Scientist: How does an antibody grip a surface where acidic and basic side chains lie among greasy ones? That is the problem posed by this Bacteroidota protein, which contains a thiamine-binding protein domain.

Target: MEKQVTAEMSFFPVQTGDYKSEINKAIEIIRGFNLEYKIGLLSTTVRGDQTLIFKMVYKVFSSMDEQCKFVLSVKYSNLPL

Starting antibody: VH: EVQLLESGGGLVQPGGSLRLSCAASGFTFSRSDMSWVRQAPGKGLEWVSAISASGSLTYYADSVKGRFTISRDNSKNTLYLQMNSLRAEDTAVYYCVKKDNVIGSDDEDNVESWGRGTTVTVSS VL: QSVLTQPPSVSEAPGQRVTIACSGSSSITGYYPLSWYQQLPGKAPTLLIYYKDRRPSGVSDRFSGSKSGTSASLAISGLQSEDEADYYCAARDDSTDSDVFGGGTKVTVL

The predicted pose of the binder on its target:
């Protein structure tokens, strides 16, 4: 029925002096989806329904595109936990 | 211990304004998303508004958009709800809510908590 | 505004098991994890279940959540008089970028 996907996300703002603020904005967008997530040292891992995961990644990119220049790196997995 | 103390409720005429406050303690307020939920007399729970930890993201129920403004002051550990153009259907107990949005952490601040509520009555 | 549908009331004898259904559209219950809240008479709500089936620390294992497709349930086993309360399910509504509560279910212990 539901397809569970894990996304490991790394958000790298560039050309900004306030990179911590931009990272925090991206994390706040992720939290707004009410999905299971874990903030790690190098990345944020998010797990949930496939449709929501791809919507969430799109929202992070599109919202942050208005804020700063960045690189967003995402790994997707369909493996069970 | 997490404490959320709402204030600013009262009796107001239709079209009037009130500002609700929620004084927060016992957790790192600036790291927590917050929301307001209301409950009309004898009715169920209705989500009203939410705000991200930094204050940069705000969300509103359709029934309050354009009339209510959520805000926070992280230096005072206080959440606010400015309510303008009040209507009879806004009569409710308003609850301040600390969201539980972080997983896989040993951080005890991750427990969702609700205040006791403050009563708003809109009546002519 | 989207509504999660719950039965308005359920009742059972002490020691028995009750279940409370929560259903909505696939955009609400099919994709987003559900949470459950208990509201004792005259009190503020408290969180019972989050992410479908997880209990916060301090919540009795007599409370359990489950989800199948677009339908979710809260079960209370070993029903006790202090379980008389209103119970609400909640989820995110993707279509309105907001949270939504069910209408609530009053549990009565006979």
């Amino acid at each position: 029925m539901e397809k569970q996907v894990t996304a490991e996300m790394s958000f790298f703002p560039v050309q900004t002096g306030d990179y911590k603020s931009e990272i925090n904005k991206a994390i706040e967008i992720i939290r707004g989806f009410n999905l299971e997530y874990k903030i790690g040292l190098l990345s944020t891992t998010v797990r949930g329904d496939q449709t929501l995961i791809f919507k969430m990644v799109y929202k992070v990119f599109s919202s942050m595109d208005e804020q700063c220049k960045f690189v967003l790196s995402v790994k997707y997995s369909n493996l069970p936990l | 211990e997490v404490q959320l103390l709402e204030s600013g409720g009262g009796l107001v005429q239709p079209g009037g304004s009130l500002r609700l406050s929620c004084a927060a303690s016992g957790f790192t307020f600036s790291r927590s998303d917050m929301s307001w939920v209301r409950q009309a007399p004898g009715k169920g729970l209705e989500w009203v508004s939410a705000i991200s930890a930094s204050g940069s993201l705000t969300y509103y129920a359709d029934s309050v958009k354009g009339r209510f403004t959520i805000s926070r002051d992280n230096s005072k550990n206080t959440l606010y709800l400015q309510m303008n153009s009040l209507r009879a259907e806004d009569t409710a107990v308003y609850y301040c809510v600390k969201k539980d949005n972080v997983i896989g952490s040993d951080d005890e601040d991750n427990v969702e908590s609700w205040g006791r509520g403050t009563t708003v009555t809109v009546s002519s | 505004q989207s509504v999660l549908t719950q039965p308005p009331s359920v009742s059972e004898a002490p020691g028995q098991r009750v279940t409370i259904a929560c259903s909505g559209s696939s955009s609400i219950t099919g994709y987003y994890p559900l949470s459950w809240y208990q509201q004792l008479p005259g009190k503020a709500p408290t969180l019972l279940i989050y992410y479908k089936d997880r209990r916060p620390s301090g919540v009795s294992d007599r409370f359990s959540g489950s989800k199948s497709g677009t339908s979710a349930s809260l079960a209370i086993s070993g029903l006790q008089s202090e379980d008389e309360a209103d119970y609400y399910c909640a989820a995110r509504d993707d279509s309105t970028d907001s949270d939504v509560f069910g209408g609530g279910t009053k549990v009565t212990v006979l």

Colleague: It has to pair charges while covering nonpolar patches. All structures and binding outcomes here are computed, not measured. Numbering is sequential along each chain, and antibody residues carry VH or VL.

Scientist: VH D33 forms a salt bridge with target R31, and VL Y51 rests on target L35 and E36. Would VH D33E with VL Y51T help or hurt?

Colleague: Hurt badly, in the prediction. No reliable pose emerges. A longer acid may misalign the bridge, or threonine may cover too little.

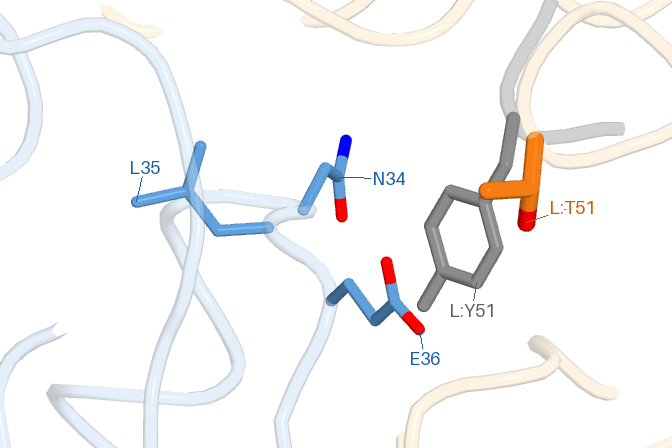
VL Y51T on the earlier pose near target N34, L35 and E36, with old side chain gray, new orange and target blue. In every panel, a dashed line is a polar contact in that particular model; a bond that most other predictions lack is treated as absent in the text.

Scientist: VL K52 and VL R54 pair with target E2 and E36. Summarise the effect of VL K52I, VL R54A and VH D33S.

Colleague: Sharply reduced predicted binding, with no credible pose. Removing three charged partners together probably costs too much.

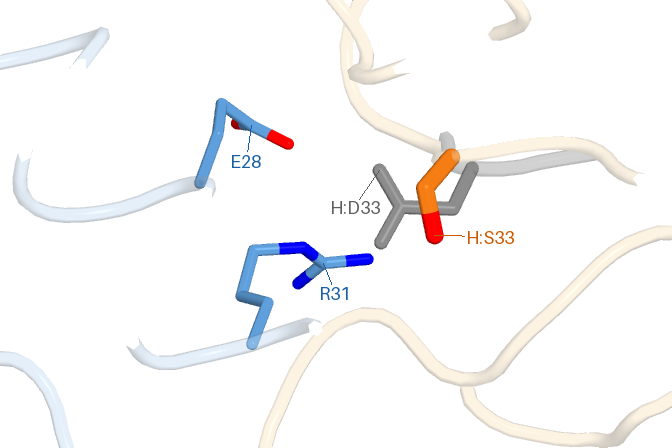
VH D33S with target E28 and R31.

Scientist: VH S52 and VH S56 hydrogen-bond to target E28, while VL Y32 touches target L52. Do VH S52I, VH S56T and VL Y32P improve affinity?

Colleague: No, predicted affinity plunges and the pose is uncertain. Isoleucine's side chain cannot donate a hydrogen bond and proline may distort its loop, but the causes are inseparable.

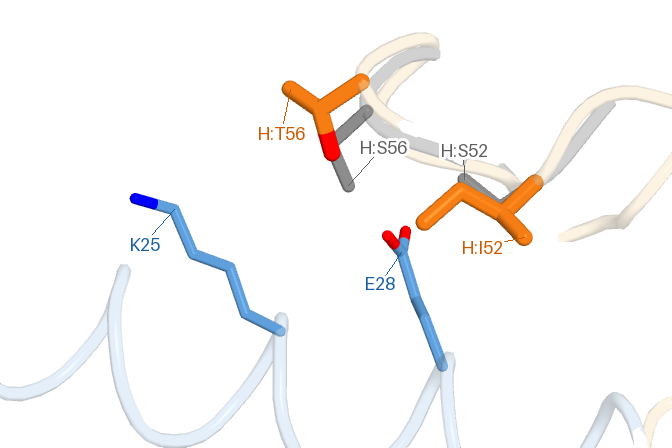
VH S52I and VH S56T on the earlier pose, with target K25 and E28.

Scientist: VH S54 makes two hydrogen bonds to target E28, one involving backbone, and VL P33 grazes target N34. With VH S54N, VL P33R and VL Y32D, beside target L52, does the hold change?

Colleague: Yes, the modelled antibody largely loses hold, with no dependable pose. Any of the three could be responsible.

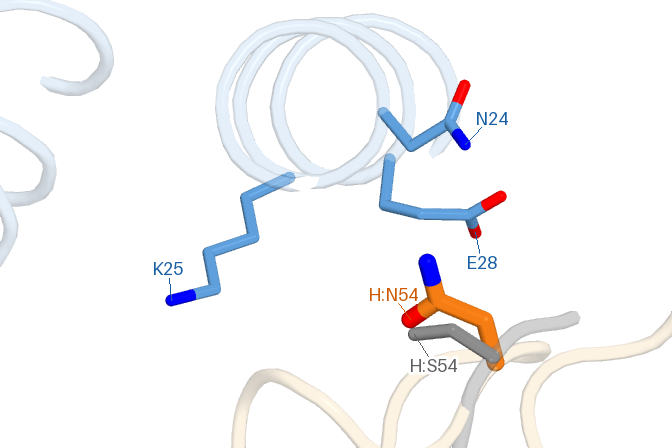
VH S54N with target N24, K25 and E28.

Scientist: Would VH S54G alone, at that contact with target E28, help or hurt?

Colleague: It is predicted to hurt severely, leaving no trustworthy pose. Serine's hydroxyl probably anchors the carboxylate, and glycine may also loosen CDR-H2.

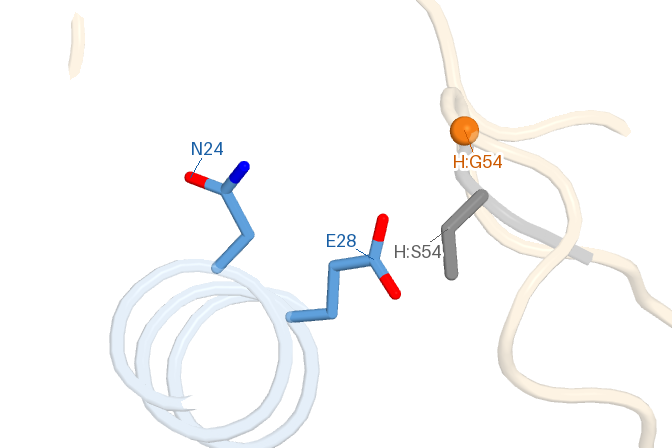
VH S54G with target N24 and E28.

Scientist: What is the consequence of VH S56Y, replacing another hydrogen-bond partner of target E28?

Colleague: Enhanced predicted binding, so this becomes the reference. Tyrosine lies against target K25, I29 and Q67. That broad helical contact apparently outweighs losing both the hydrogen bond and VH V102's contact with target Y37.

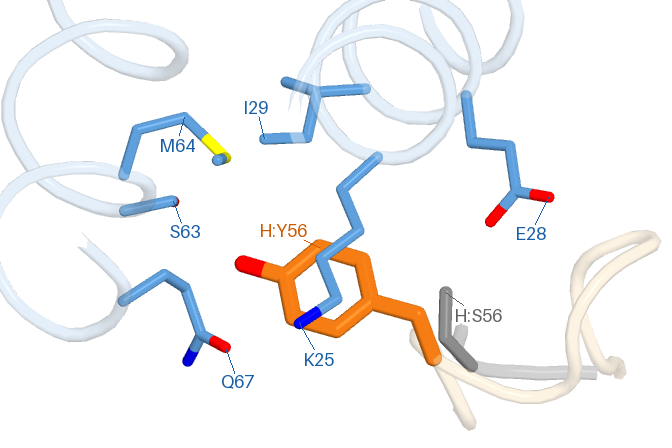
VH S56Y with target K25, E28, I29, M64 and Q67.

Scientist: VL Y31, in CDR-L1, leans on target T51 and L52. Does VL Y31V raise affinity?

Colleague: No, computed affinity is about steady, and the reference stays. Valine only brushes target E2, D49 and L52, suggesting the ring contributes little.

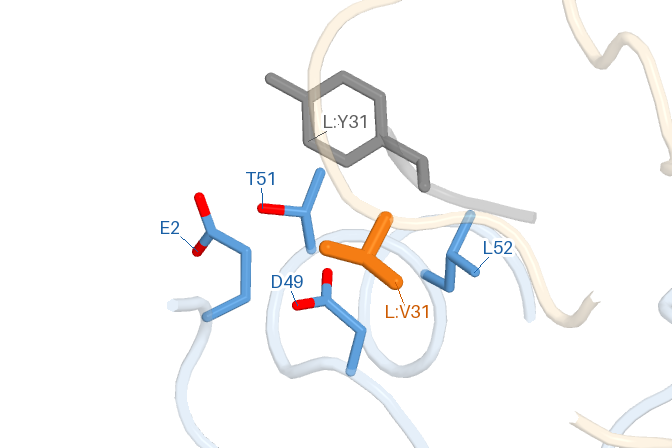
VL Y31V with target E2, D49, T51 and L52.

Scientist: VH R31 skims target R31. VH I103 contacts target L35 and E36 and bonds backbone to backbone with target Y37. Do VH R31Q and VH I103L, plus VL Y31R beside target T51 and L52, alter the hold?

Colleague: Yes, the model holds on better, and all three enter the reference. VL R31 bridges to target E2 and D49, hydrogen-bonds to T51 and still covers L52. VH L103 meets target N34 and L35, keeping the backbone bond, while VH Q31 makes no lasting contact. Better charge matching is plausible, though no mutation is isolated.

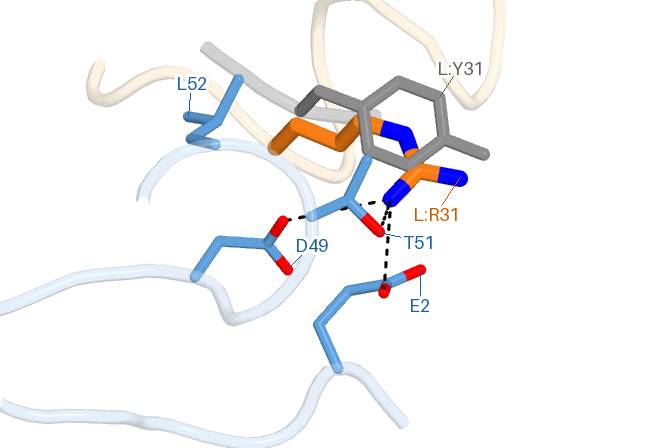
VL Y31R with target E2, D49, T51 and L52.

Scientist: In this reference, VL K52 has no stable partner. Would VL K52N help or hurt?

Colleague: Neither, really, by prediction, so lysine stays. Asparagine finds no partner either. VL D94 gains packing against target K55 while VL R31 loses its bond to target T51, perhaps an even trade.

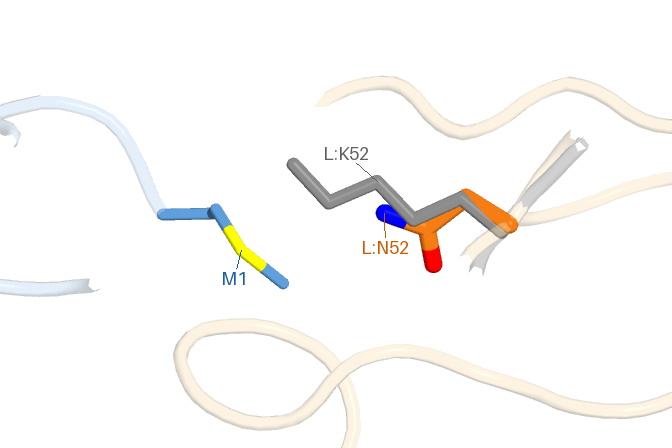
VL K52N with target M1.

Scientist: What follows from VH S54G with VL P33L, at the contacts with target E28 and N34?

Colleague: Greatly reduced predicted binding, without a convincing pose. The glycine alone does this in the starting antibody, so it may suffice here.

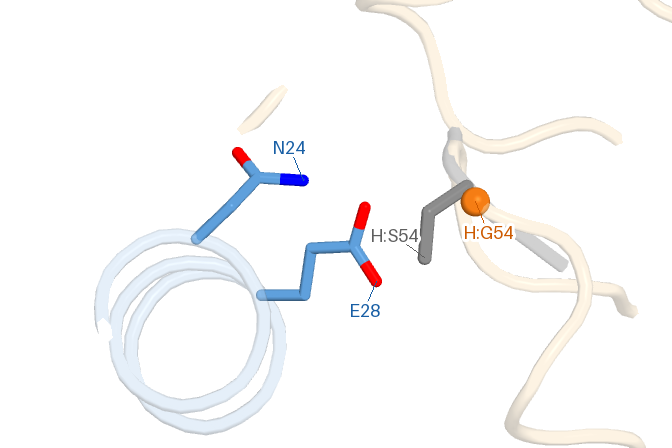
VH S54G on the earlier pose, with target N24 and E28.

Scientist: VH L57 covers target E28 and I29. In CDR-L3, VL R92 hydrogen-bonds to target G32's backbone and VL D94 pairs with target K55. Do VH L57I, VL R92Y and VL D94S improve affinity?

Colleague: No, expected affinity drops steeply. Isoleucine keeps leucine's contacts, tyrosine settles on target F33 and N34, and serine makes a backbone hydrogen bond with target K55. VL P33 also packs against target N34. These seemingly cannot replace the salt bridge and arginine's bond.

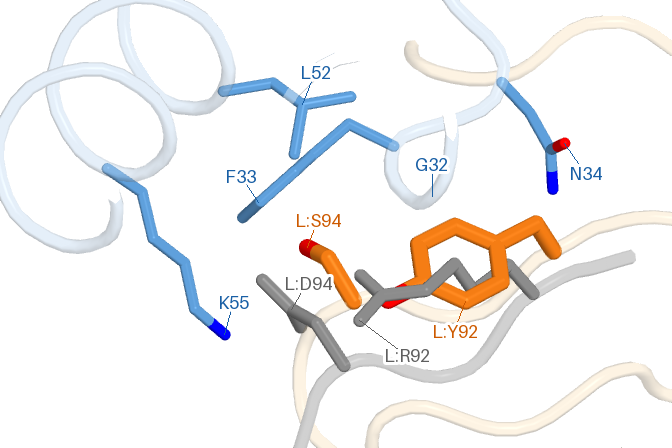
VL R92Y and VL D94S with target G32, F33, N34, L52 and K55.

Scientist: VL G30 just reaches target E2. Does the hold change with VL G30K, plus VH D33R and VL Y32L at the contacts with target R31 and L52?

Colleague: Yes, the predicted hold collapses, leaving the pose unresolved. Arginine facing arginine suggests repulsion, although the other mutations may contribute.

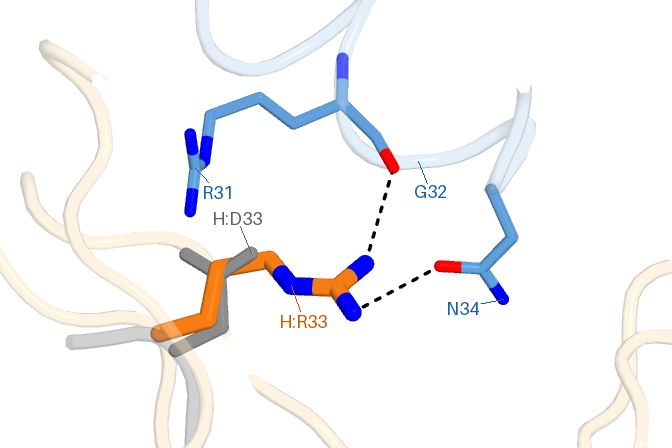
VH D33R with target R31, G32 and N34.

Scientist: Would VL R54H, at CDR-L2's salt bridge with target E36, help or hurt?

Colleague: Hurt, the model says. Histidine, shorter and mostly neutral, hardly reaches target E36, which probably explains it. VL R31 also loses its bridge to target D49 and bond to T51, though VL R92 gains contact with target F33.

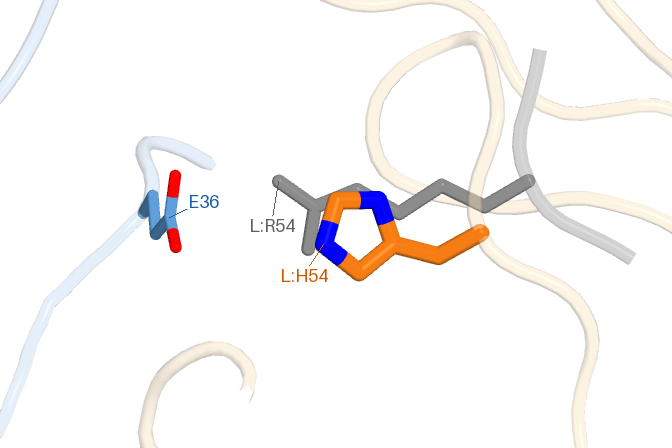
VL R54H with target E36.

Scientist: Summarise the effect of VH L57K, where leucine covers target E28 and I29.

Colleague: Much weaker predicted binding. Lysine makes no persistent contact despite the nearby acid, and VL R31 loses its bond to target T51. This spot apparently needs nonpolar packing.

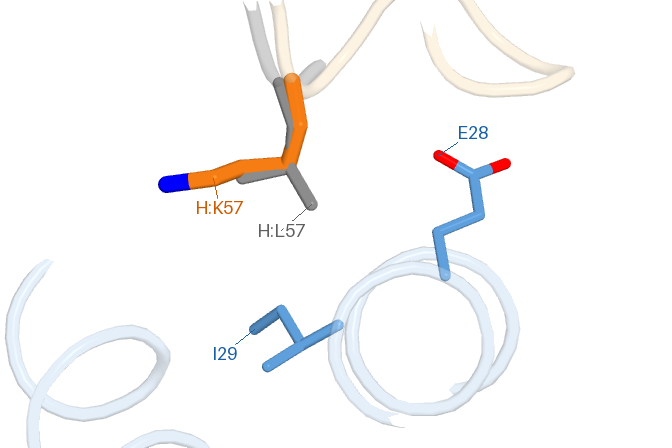
VH L57K with target E28 and I29.

Scientist: VH E108, in CDR-H3, has no steady contact, and VL Y32 sits on target L52. Do VH E108P and VL Y32Q improve affinity?

Colleague: Yes, predicted affinity improves, and both join the reference. Glutamine still contacts target L52, and proline stays off the target. VL Y51 gains a hydrogen bond to target R47's backbone, VL K52 bridges to target E2, and VL R92 meets target F33, while VL R31 loses its bond to target T51. The loops may settle differently, but neither mutation earns separate credit.

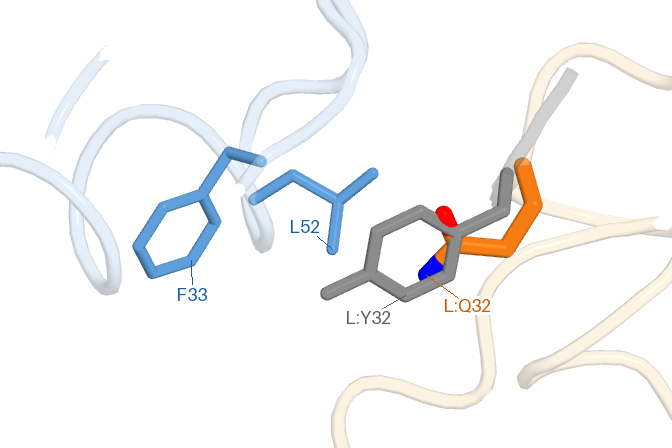
VL Y32Q with target F33 and L52.

Scientist: Which design is best overall?

Colleague: The one carrying VH R31Q, S56Y, I103L and E108P with VL Y31R and Y32Q. It has a confidently modelled interface and is predicted to bind far better than the start.

Final antibody: VH: EVQLLESGGGLVQPGGSLRLSCAASGFTFSQSDMSWVRQAPGKGLEWVSAISASGYLTYYADSVKGRFTISRDNSKNTLYLQMNSLRAEDTAVYYCVKKDNVLGSDDPDNVESWGRGTTVTVSS VL: QSVLTQPPSVSEAPGQRVTIACSGSSSITGRQPLSWYQQLPGKAPTLLIYYKDRRPSGVSDRFSGSKSGTSASLAISGLQSEDEADYYCAARDDSTDSDVFGGGTKVTVL

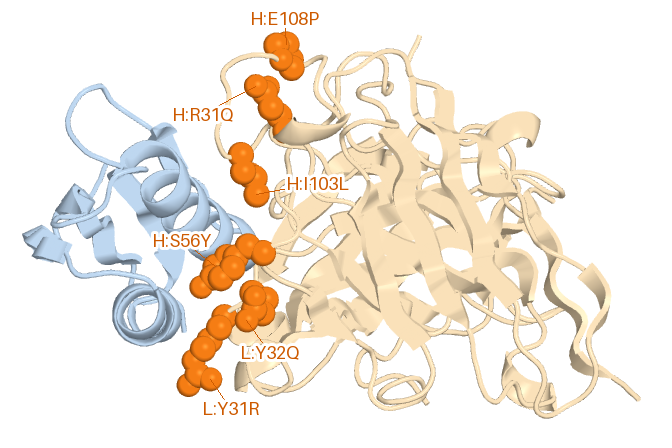
The final complex, target pale blue and antibody pale orange, with changed side chains as orange spheres.

Scientist: So what does this target want?

Colleague: Single mutations give the clearest guidance. The predictions favor serine at VH 54 for target E28, tyrosine at VH 56 and leucine at VH 57 around target I29, and arginine at VL 54 for target E36.

With less direct support, they favor acids at VH 33 and VL 94, specifically aspartate, for target R31 and K55, arginine at VL 31 for target D49, and arginine at VL 92 for target G32's backbone. VH S52 and VL Y51 persist throughout the favored designs, as does VH 103's backbone bond to target Y37. Avoid glycine at VH 54, lysine at VH 57 and histidine at VL 54, and be wary of trading salt bridges for packing.